The binder covered a largely hydrophobic patch of β-sheet, an exposed stretch of strand backbone and the neighbouring loops on its target, a Cupin 2 conserved barrel domain-containing protein from Gammaproteobacteria. An 83-residue minibinder, it met this surface with its second and third helices and the loop between them.

Target sequence: MNNVESFTDEAEAFAQIEGKNWHAVTLDIPAESNDFHWHDFDAVVYVTKGELMLTVEGMDGPVTCGRGTKINAAAGVVHREESTGYSAIIGFEQRPDTLTQPINKTPPAAMGK

Starting binder: NNYTPAETRRRAAEGVDELLREVVEELVPGFSEEEKRATRDFLRAYIAFNIFSVPFMDPDDPESREAIKDLMRQLVRQFYLDR

Predicted complex (target, then binder):
């Protein structure tokens, strides 16, 4: 699975986002437990503190993503996150305020309910 | 009171809009009305990325509301006040 990699430090994270000409944001994210969803854009999450558990549809999981974990949130990939809180640098392919709503899209299998 | 999933999402969205107005008035009261509206729209996109991914955010729970506002404050400071 190539959705999860390593990174060394915050400078590397910002340099990688800048190198893609993507939009960066730094957030301390509170506890969450979301339903499976997907995006129609690419994003990347660099975990800098705490951890989250990532489940990708069709793959074994969850995968614990602690500090130093780079998550490639590829467009079209159905996934969910669970966390008691974490900090991250997030790179967006384009500014979130230019994205078509809803950002977190319901998977086709769930839409008939 | 039992709400359907759609009603629950609508209530959460309305709660988010109220909190956005509060935070914008708290941190950038000097912005014009057009700037305040643009700021709320900008923040809403970021918050939608996180909040609708967090089904345990309870709009009737003060602790949940404060956590959401803290995300909003982080964004306002990062994009409009810091650097």
């Amino acid at each position: 699975m190539n959705n999860v990699e390593s990174f060394t430090d915050e400078a590397e994270a910002f340099a990688q986002i800048e190198g893609k000409n993507w939009h960066a944001v730094t957030l301390d994210i509170p506890a969450e437990s979301n339903d499976f969803h997907w995006h129609d854009f690419d994003a990347v999450v660099y975990v800098t503190k705490g951890e989250l558990m990532l489940t990708v549809e069709g793959m074994d999981g969850p995968v614990t993503c602690g500090r130093g974990t780079k998550i490639n949130a590829a467009a079209g990939v159905v996934h969910r996150e669970e966390s008691t809180g974490y900090s991250a640098i997030i790179g967006f392919e384009q500014r979130p305020d230019t994205l078509t709503q809803p950002i977190n899209k319901t998977p086709p299998a769930a839409m008939g309910k | 009171n039992n709400y359907t999933p759609a009603e629950t999402r609508r209530r959460a969205a309305e709660g988010v809009d109220e909190l956005l107005r509060e935070v914008v008035e708290e941190l950038v009261p000097g912005f014009s009305e057009e700037e305040k509206r643009a700021t709320r729209d900008f923040l809403r996109a970021y918050i939608a990325f996180n909040i609708f991914s967090v089904p345990f955010m309870d709009p009737d729970d003060p602790e949940s509301r404060e956590a959401i506002k803290d995300l909003m404050r982080q964004l306002v400071r990062q994009f409009y006040l810091d650097r």

All structures and binding outcomes here were computed, and none was measured. Each round's substitutions were made on the template, meaning the best design up to that point.

## Round 1: positions 42 and 52

In p.Phe42Met/p.Phe52Pro, one replaced ring had rested on target Arg95 and Asp97, and the other had grazed Asn104. Predicted binding improved greatly, and this variant became the template. Met42 only brushed its neighbours, but Pro52 settled against target Asn34, His37 and Asn104, while binder Phe49, Asn50 and Leu71 gained contacts with target Pro96, Leu27 and Ile29, respectively. Proline may have stiffened the loop in a complementary shape, although neither substitution was tested alone.

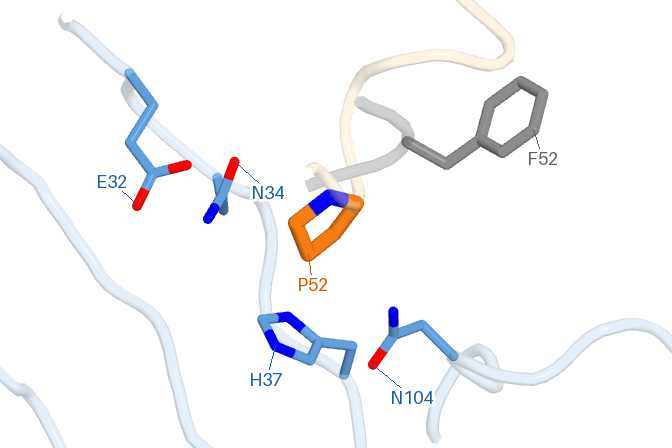
The p.Phe52Pro site, with the old side chain gray, the new one orange, and target Glu32, Asn34, His37 and Asn104 blue. Here and below, any dashes link polar atoms that lie close in one sampled model; the description keeps to bonds found in a majority of the models.

## Round 2: positions 75 and 78

Before p.Leu75Phe/p.Gln78Ser, the leucine lay on target Val25 and Leu27, and the glutamine touched Val25 and hydrogen-bonded to the Thr26 backbone. Modelled affinity came out far behind the template's. No reliable placement emerged; serine was perhaps too short for that bond, or phenylalanine too bulky.

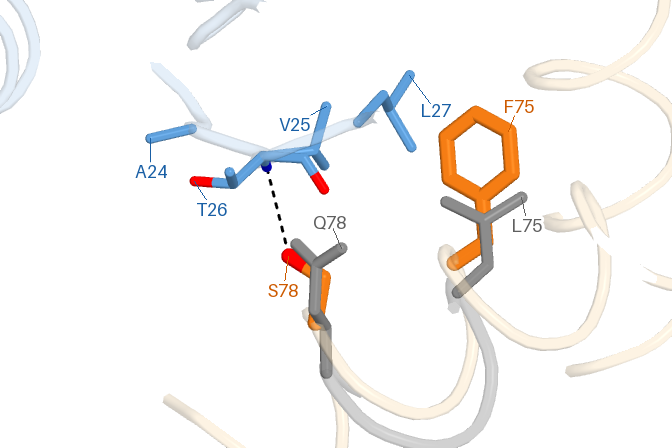
Substitutions p.Leu75Phe/p.Gln78Ser beside target Val25, Thr26 and Leu27.

## Round 3: positions 74 and 78

The pair p.Gln74Thr/p.Gln78Tyr replaced the glutamines bonded to the target backbone at Asp28 and Thr26. Computed binding was far inferior to the template's, and the docking was uncertain. Neither replacement seemed likely to mimic a long, flexible amide.

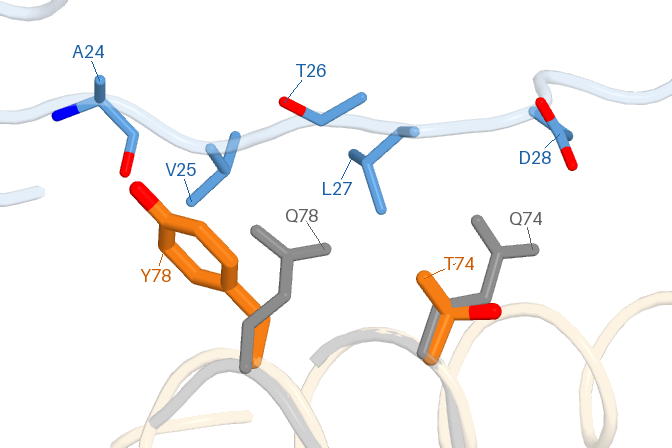
Substitutions p.Gln74Thr/p.Gln78Tyr, overlaid on the template pose, along target Ala24 to Asp28.

## Round 4: positions 42 and 49

With p.Met42Tyr/p.Phe49Thr, the binder exchanged a methionine skimming target Arg95 and Asp97, and a ring nestled among target His39, Phe41, Phe92, Pro96 and Ile103. Predicted binding weakened sharply. The complex could not be modelled confidently, but small, polar threonine plausibly underfilled that hydrophobic hollow.

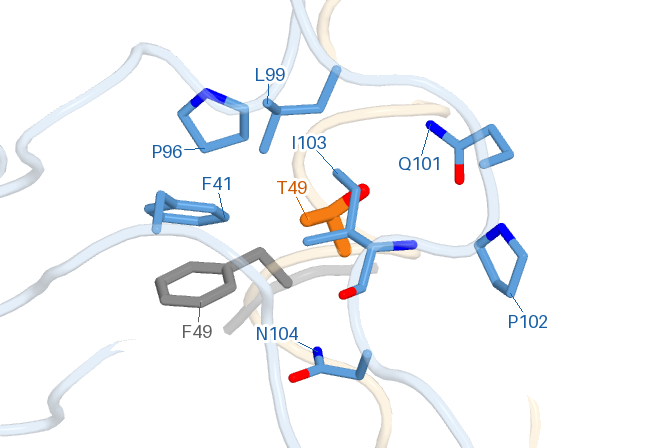
Substitution p.Phe49Thr, overlaid on the template pose, near target Phe41, Pro96 and Ile103.

## Round 5: positions 50 and 74

Both residues changed in p.Asn50Tyr/p.Gln74Ile had touched target Leu27, with the glutamine also bonding to Asp28. Expected affinity fell far behind the template's, leaving no trustworthy pose. Isoleucine's side chain cannot hydrogen-bond, and tyrosine may have added crowding.

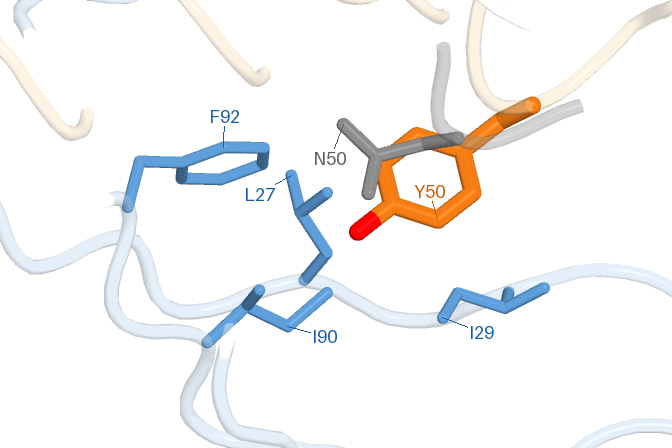
Substitution p.Asn50Tyr near target Leu27, Ile29, Ile90 and Phe92.

## Round 6: positions 49 and 78

The pair p.Phe49Lys/p.Gln78Met altered the ring in the hollow and the amide bonded to target Thr26. Binding was predicted to be far inferior, with no dependable placement. Burying a charge and giving up a hydrogen bond could each have been costly.

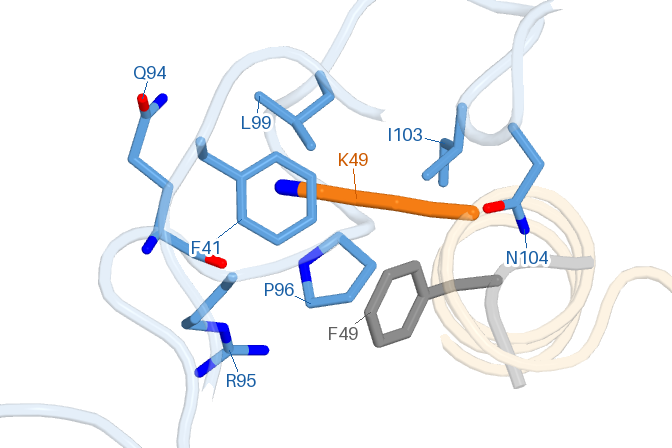
Substitution p.Phe49Lys, overlaid on the template pose, near target Phe41, Pro96 and Ile103.

## Round 7: positions 46 and 49

In p.Tyr46Met/p.Phe49Gln, the same ring was replaced along with a tyrosine lying on target Val25, Phe92 and Pro96. Modelled binding weakened greatly. The binder shifted, leaving Met46 on target Phe92 and Ile103, and Gln49 against target Asn104 alone; binder Ala48 lost its backbone hydrogen bond to that asparagine. New contacts from binder Ala45 and Phe79 apparently could not make up for the vacated hollow.

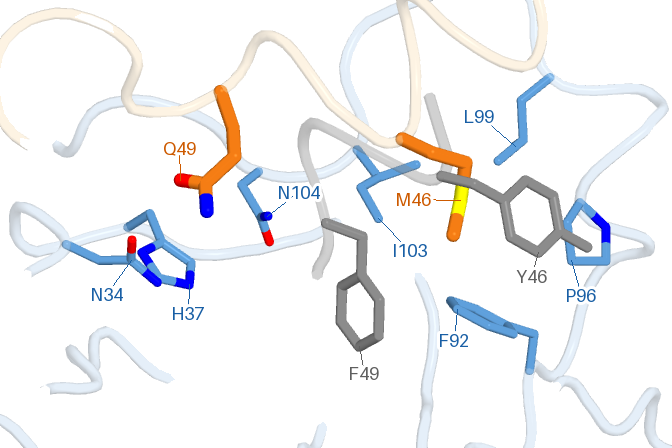
Substitutions p.Tyr46Met/p.Phe49Gln near target Phe92, Ile103 and Asn104, with the template overlaid on the new pose.

## Round 8: positions 53 and 67

Before p.Ser53Gly/p.Ala67Val, the serine just reached target Asn34 and the alanine sat against Pro30. Computed affinity trailed the template's by a wide margin, and the pose was unresolved. Glycine may have loosened the loop, or valine overfilled a close contact.

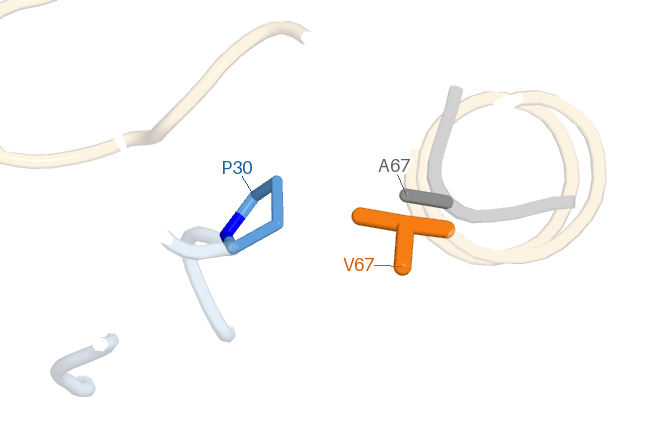
Substitution p.Ala67Val, overlaid on the template pose, beside target Pro30.

## Round 9: positions 50 and 51

The pair p.Asn50Met/p.Ile51Pro changed residues resting on target Leu27 and Pro30, respectively. Predicted binding was far inferior. In a shifted pose, Met50 grazed target Asn104, Pro51 met target His37, and binder Pro52 lost its contact with target Asn104. Consecutive prolines may have bent the loop out of register.

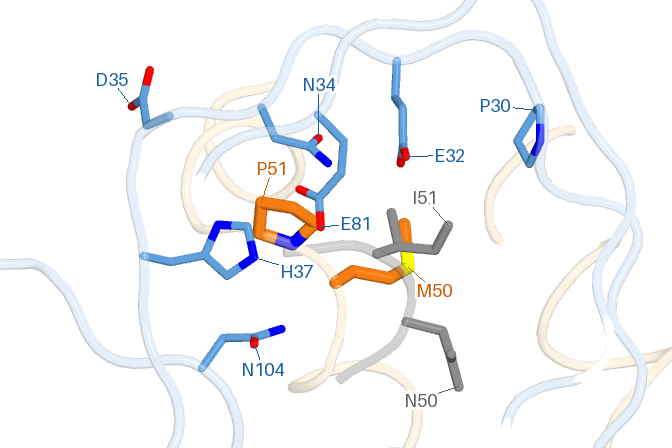
Substitutions p.Asn50Met/p.Ile51Pro near target Pro30, His37 and Asn104.

## Round 10: positions 49 and 79

In p.Phe49His/p.Phe79Asn, the outgoing rings had occupied the hollow and covered target Val25. Expected binding dropped steeply, with no credible pose. Both replacements were more polar, which probably suited these greasy surfaces poorly.

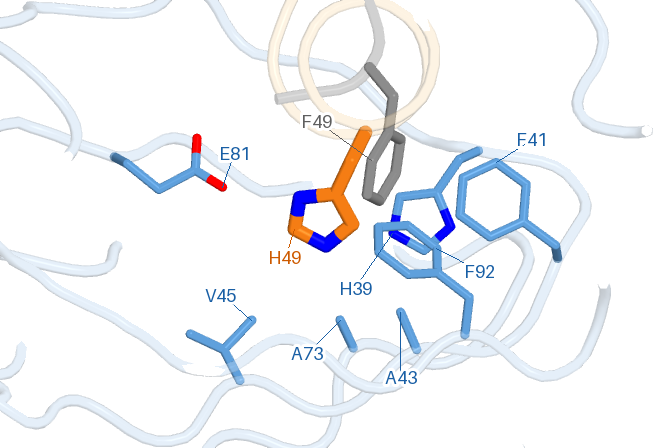
Substitution p.Phe49His near target His39, Phe41 and Phe92.

## Round 11: positions 42 and 74

The pair p.Met42His/p.Gln74Asn changed the methionine near target Arg95 and Asp97 and the glutamine bonded to target Asp28. Modelled affinity came out far behind. The placement was unreliable, but asparagine, one methylene shorter, may have fallen short of the target backbone.

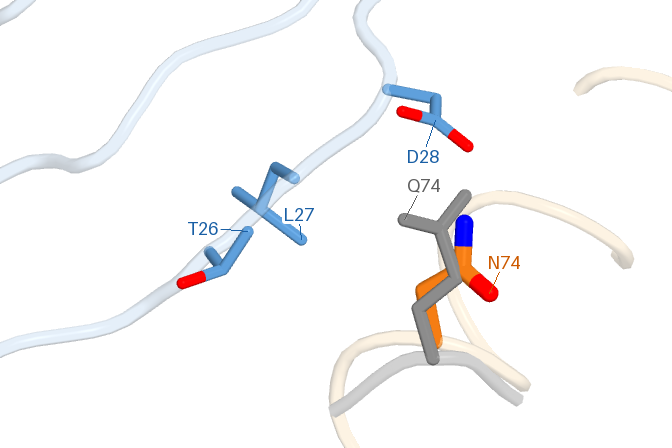
Substitution p.Gln74Asn, overlaid on the template pose, beside target Thr26, Leu27 and Asp28.

## Round 12: positions 52 and 75

Before p.Pro52Val/p.Leu75Gly, the proline met target Asn34, His37 and Asn104, and the leucine covered target Val25 and Leu27. Computed binding was far inferior, with no convincing arrangement of the chains. Glycine offered no side chain and may have destabilised the helix, while valine lacked proline's backbone restraint.

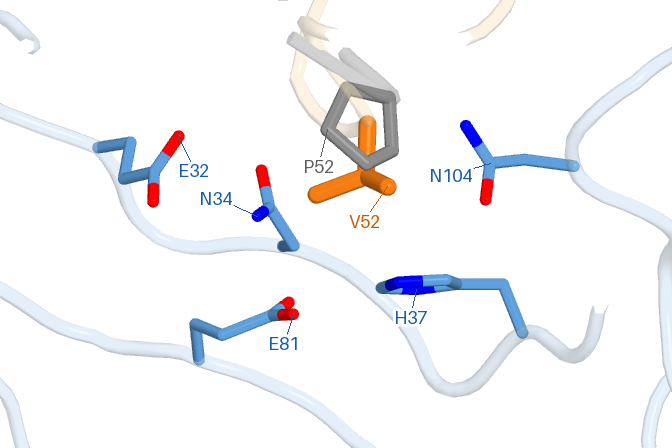
Substitution p.Pro52Val, overlaid on the template pose, near target Asn34, His37 and Asn104.

## Round 13: positions 75 and 79

Both residues replaced in p.Leu75Tyr/p.Phe79Tyr had leaned on target Val25. Predicted binding weakened severely, and the binder could not be placed with confidence. Extra bulk and hydroxyl groups were perhaps hard to accommodate against this nonpolar face.

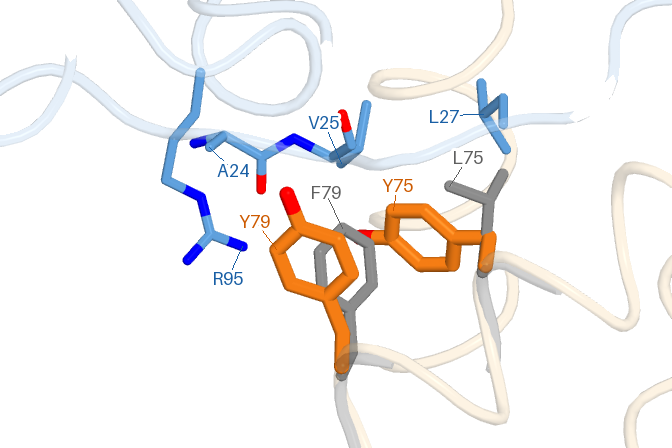
Substitutions p.Leu75Tyr/p.Phe79Tyr, overlaid on the template pose, near target Val25, Leu27 and Arg95.

## Round 14: positions 46 and 79

The pair p.Tyr46Phe/p.Phe79Val altered two aromatics that shared target Val25. Expected affinity lagged far behind the template's. The binder moved and both residues left that valine, Phe46 lying on target Phe92, Pro96 and Ile103, and Val79 on target Pro96 and Asp97. Binder Ala45 lost its packing and Ala48 its hydrogen bond, suggesting that the hydroxyl, the ring at 79 or both had helped set the register.

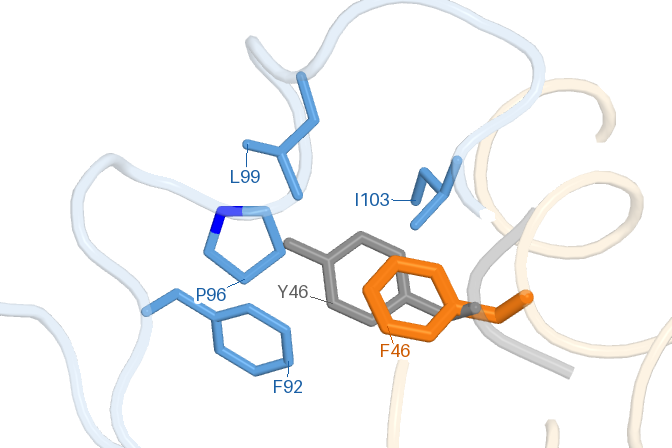
Substitution p.Tyr46Phe near target Phe92, Pro96 and Ile103, with the template overlaid on the new pose.

## Round 15: positions 50 and 78

In p.Asn50Trp/p.Gln78Asn, the outgoing asparagine had touched target Leu27, and the glutamine target Val25 and Thr26. Modelled binding was far inferior. Yet Asn78 kept the hydrogen bond, and Trp50 reached target Leu27 and Ile29, although binder Leu71 lost the latter contact. Crowding by tryptophan was possible, but the contacts hardly explained so large a drop.

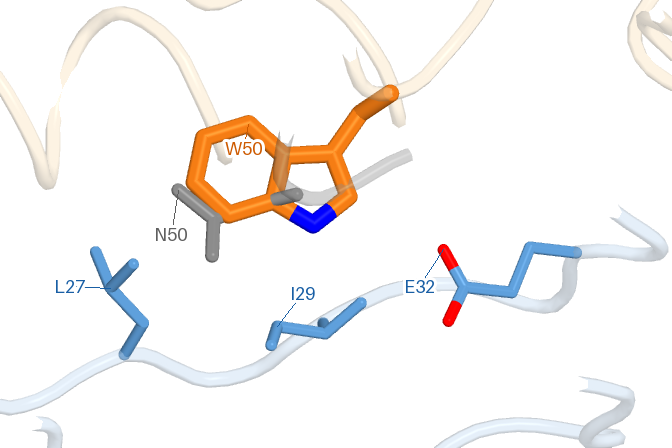
Substitution p.Asn50Trp near target Leu27, Ile29 and Glu32, with the template overlaid on the new pose.

## Round 16: positions 48 and 49

Before p.Ala48Tyr/p.Phe49Ile, both residues bonded through their backbones to target Asn104, and the ring filled the hollow. Predicted binding improved, and this variant became the template. Both bonds survived, and Ile49 kept target Phe41, Phe92, Pro96 and Ile103 while giving up His39; Tyr48 added no contact. Isoleucine evidently preserved the hydrophobic fit, but the contacts did not explain the gain or assign it to either substitution.

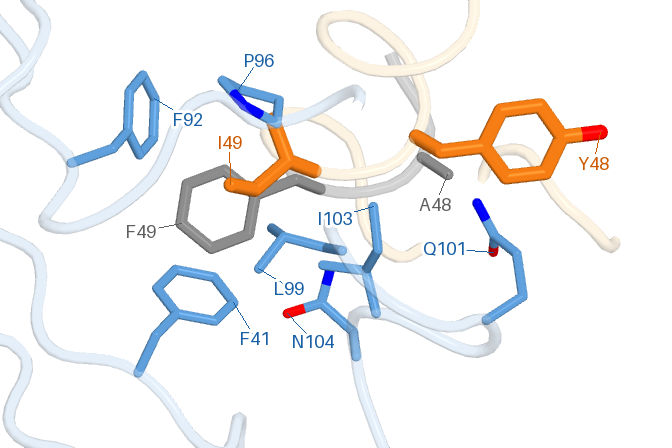
Substitutions p.Ala48Tyr/p.Phe49Ile near target Phe41, Phe92, Pro96, Ile103 and Asn104.

## Round 17: positions 50 and 53

The pair p.Asn50Met/p.Ser53Asn replaced an asparagine on target Leu27 and a serine glancing off target Asn34. Computed affinity came out about even, so the template stayed. Met50 touched target Leu27 and Ile90, Asn53 skimmed target Ser33 and Asp35, and binder Ile49 gained target Leu99, all without net benefit. Methionine's acceptance here hinted that Pro51 had been the greater problem in round 9, although the templates differed.

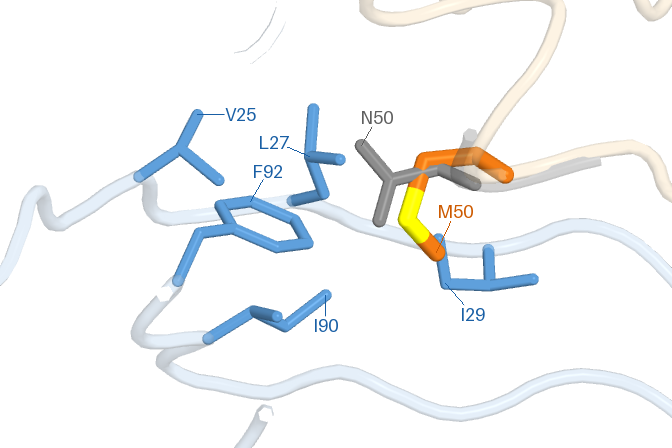
Substitution p.Asn50Met near target Leu27, Ile29 and Ile90.

## What this target wanted

The best design came from round 16 and carried p.Phe42Met/p.Ala48Tyr/p.Phe49Ile/p.Phe52Pro. It was predicted to bind far better than the start, with a confidently modelled interface.

Final binder: NNYTPAETRRRAAEGVDELLREVVEELVPGFSEEEKRATRDMLRAYIYINIPSVPFMDPDDPESREAIKDLMRQLVRQFYLDR

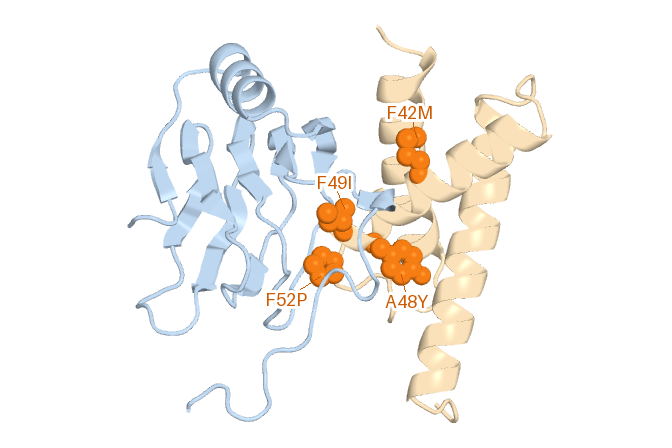
The final complex, with the target pale blue, the binder pale orange and side chains differing from the start as orange spheres.

On the binder's second helix, the predictions favoured a substantial hydrophobic side chain at 49, isoleucine or phenylalanine, in the hollow formed by target Phe41, Phe92, Pro96 and Ile103. Alongside it, binder Tyr46 spanned target Val25, Phe92 and Pro96, binder Ala45 fitted against target Pro96 and Asp97, and the backbone at 48 and 49 held target Asn104. In the binder loop, they favoured Ile51 against target Ile29 and Pro30, followed by proline at 52.

On the third helix, the preferred pattern was glutamines at 74 and 78, bonding to the target backbone at Asp28 and Thr26, with nonpolar binder Ala67, Leu71, Leu75 and Phe79 covering the target from Val25 to Pro30.

The predictions disfavoured variants with polar or charged residues at 49, large aromatics at 50 or 75, proline at 51, or replacements for binder Tyr46, Phe79 or either glutamine. Because every substitution came with a partner, these preferences remained inferences, firmest where several different pairs agreed.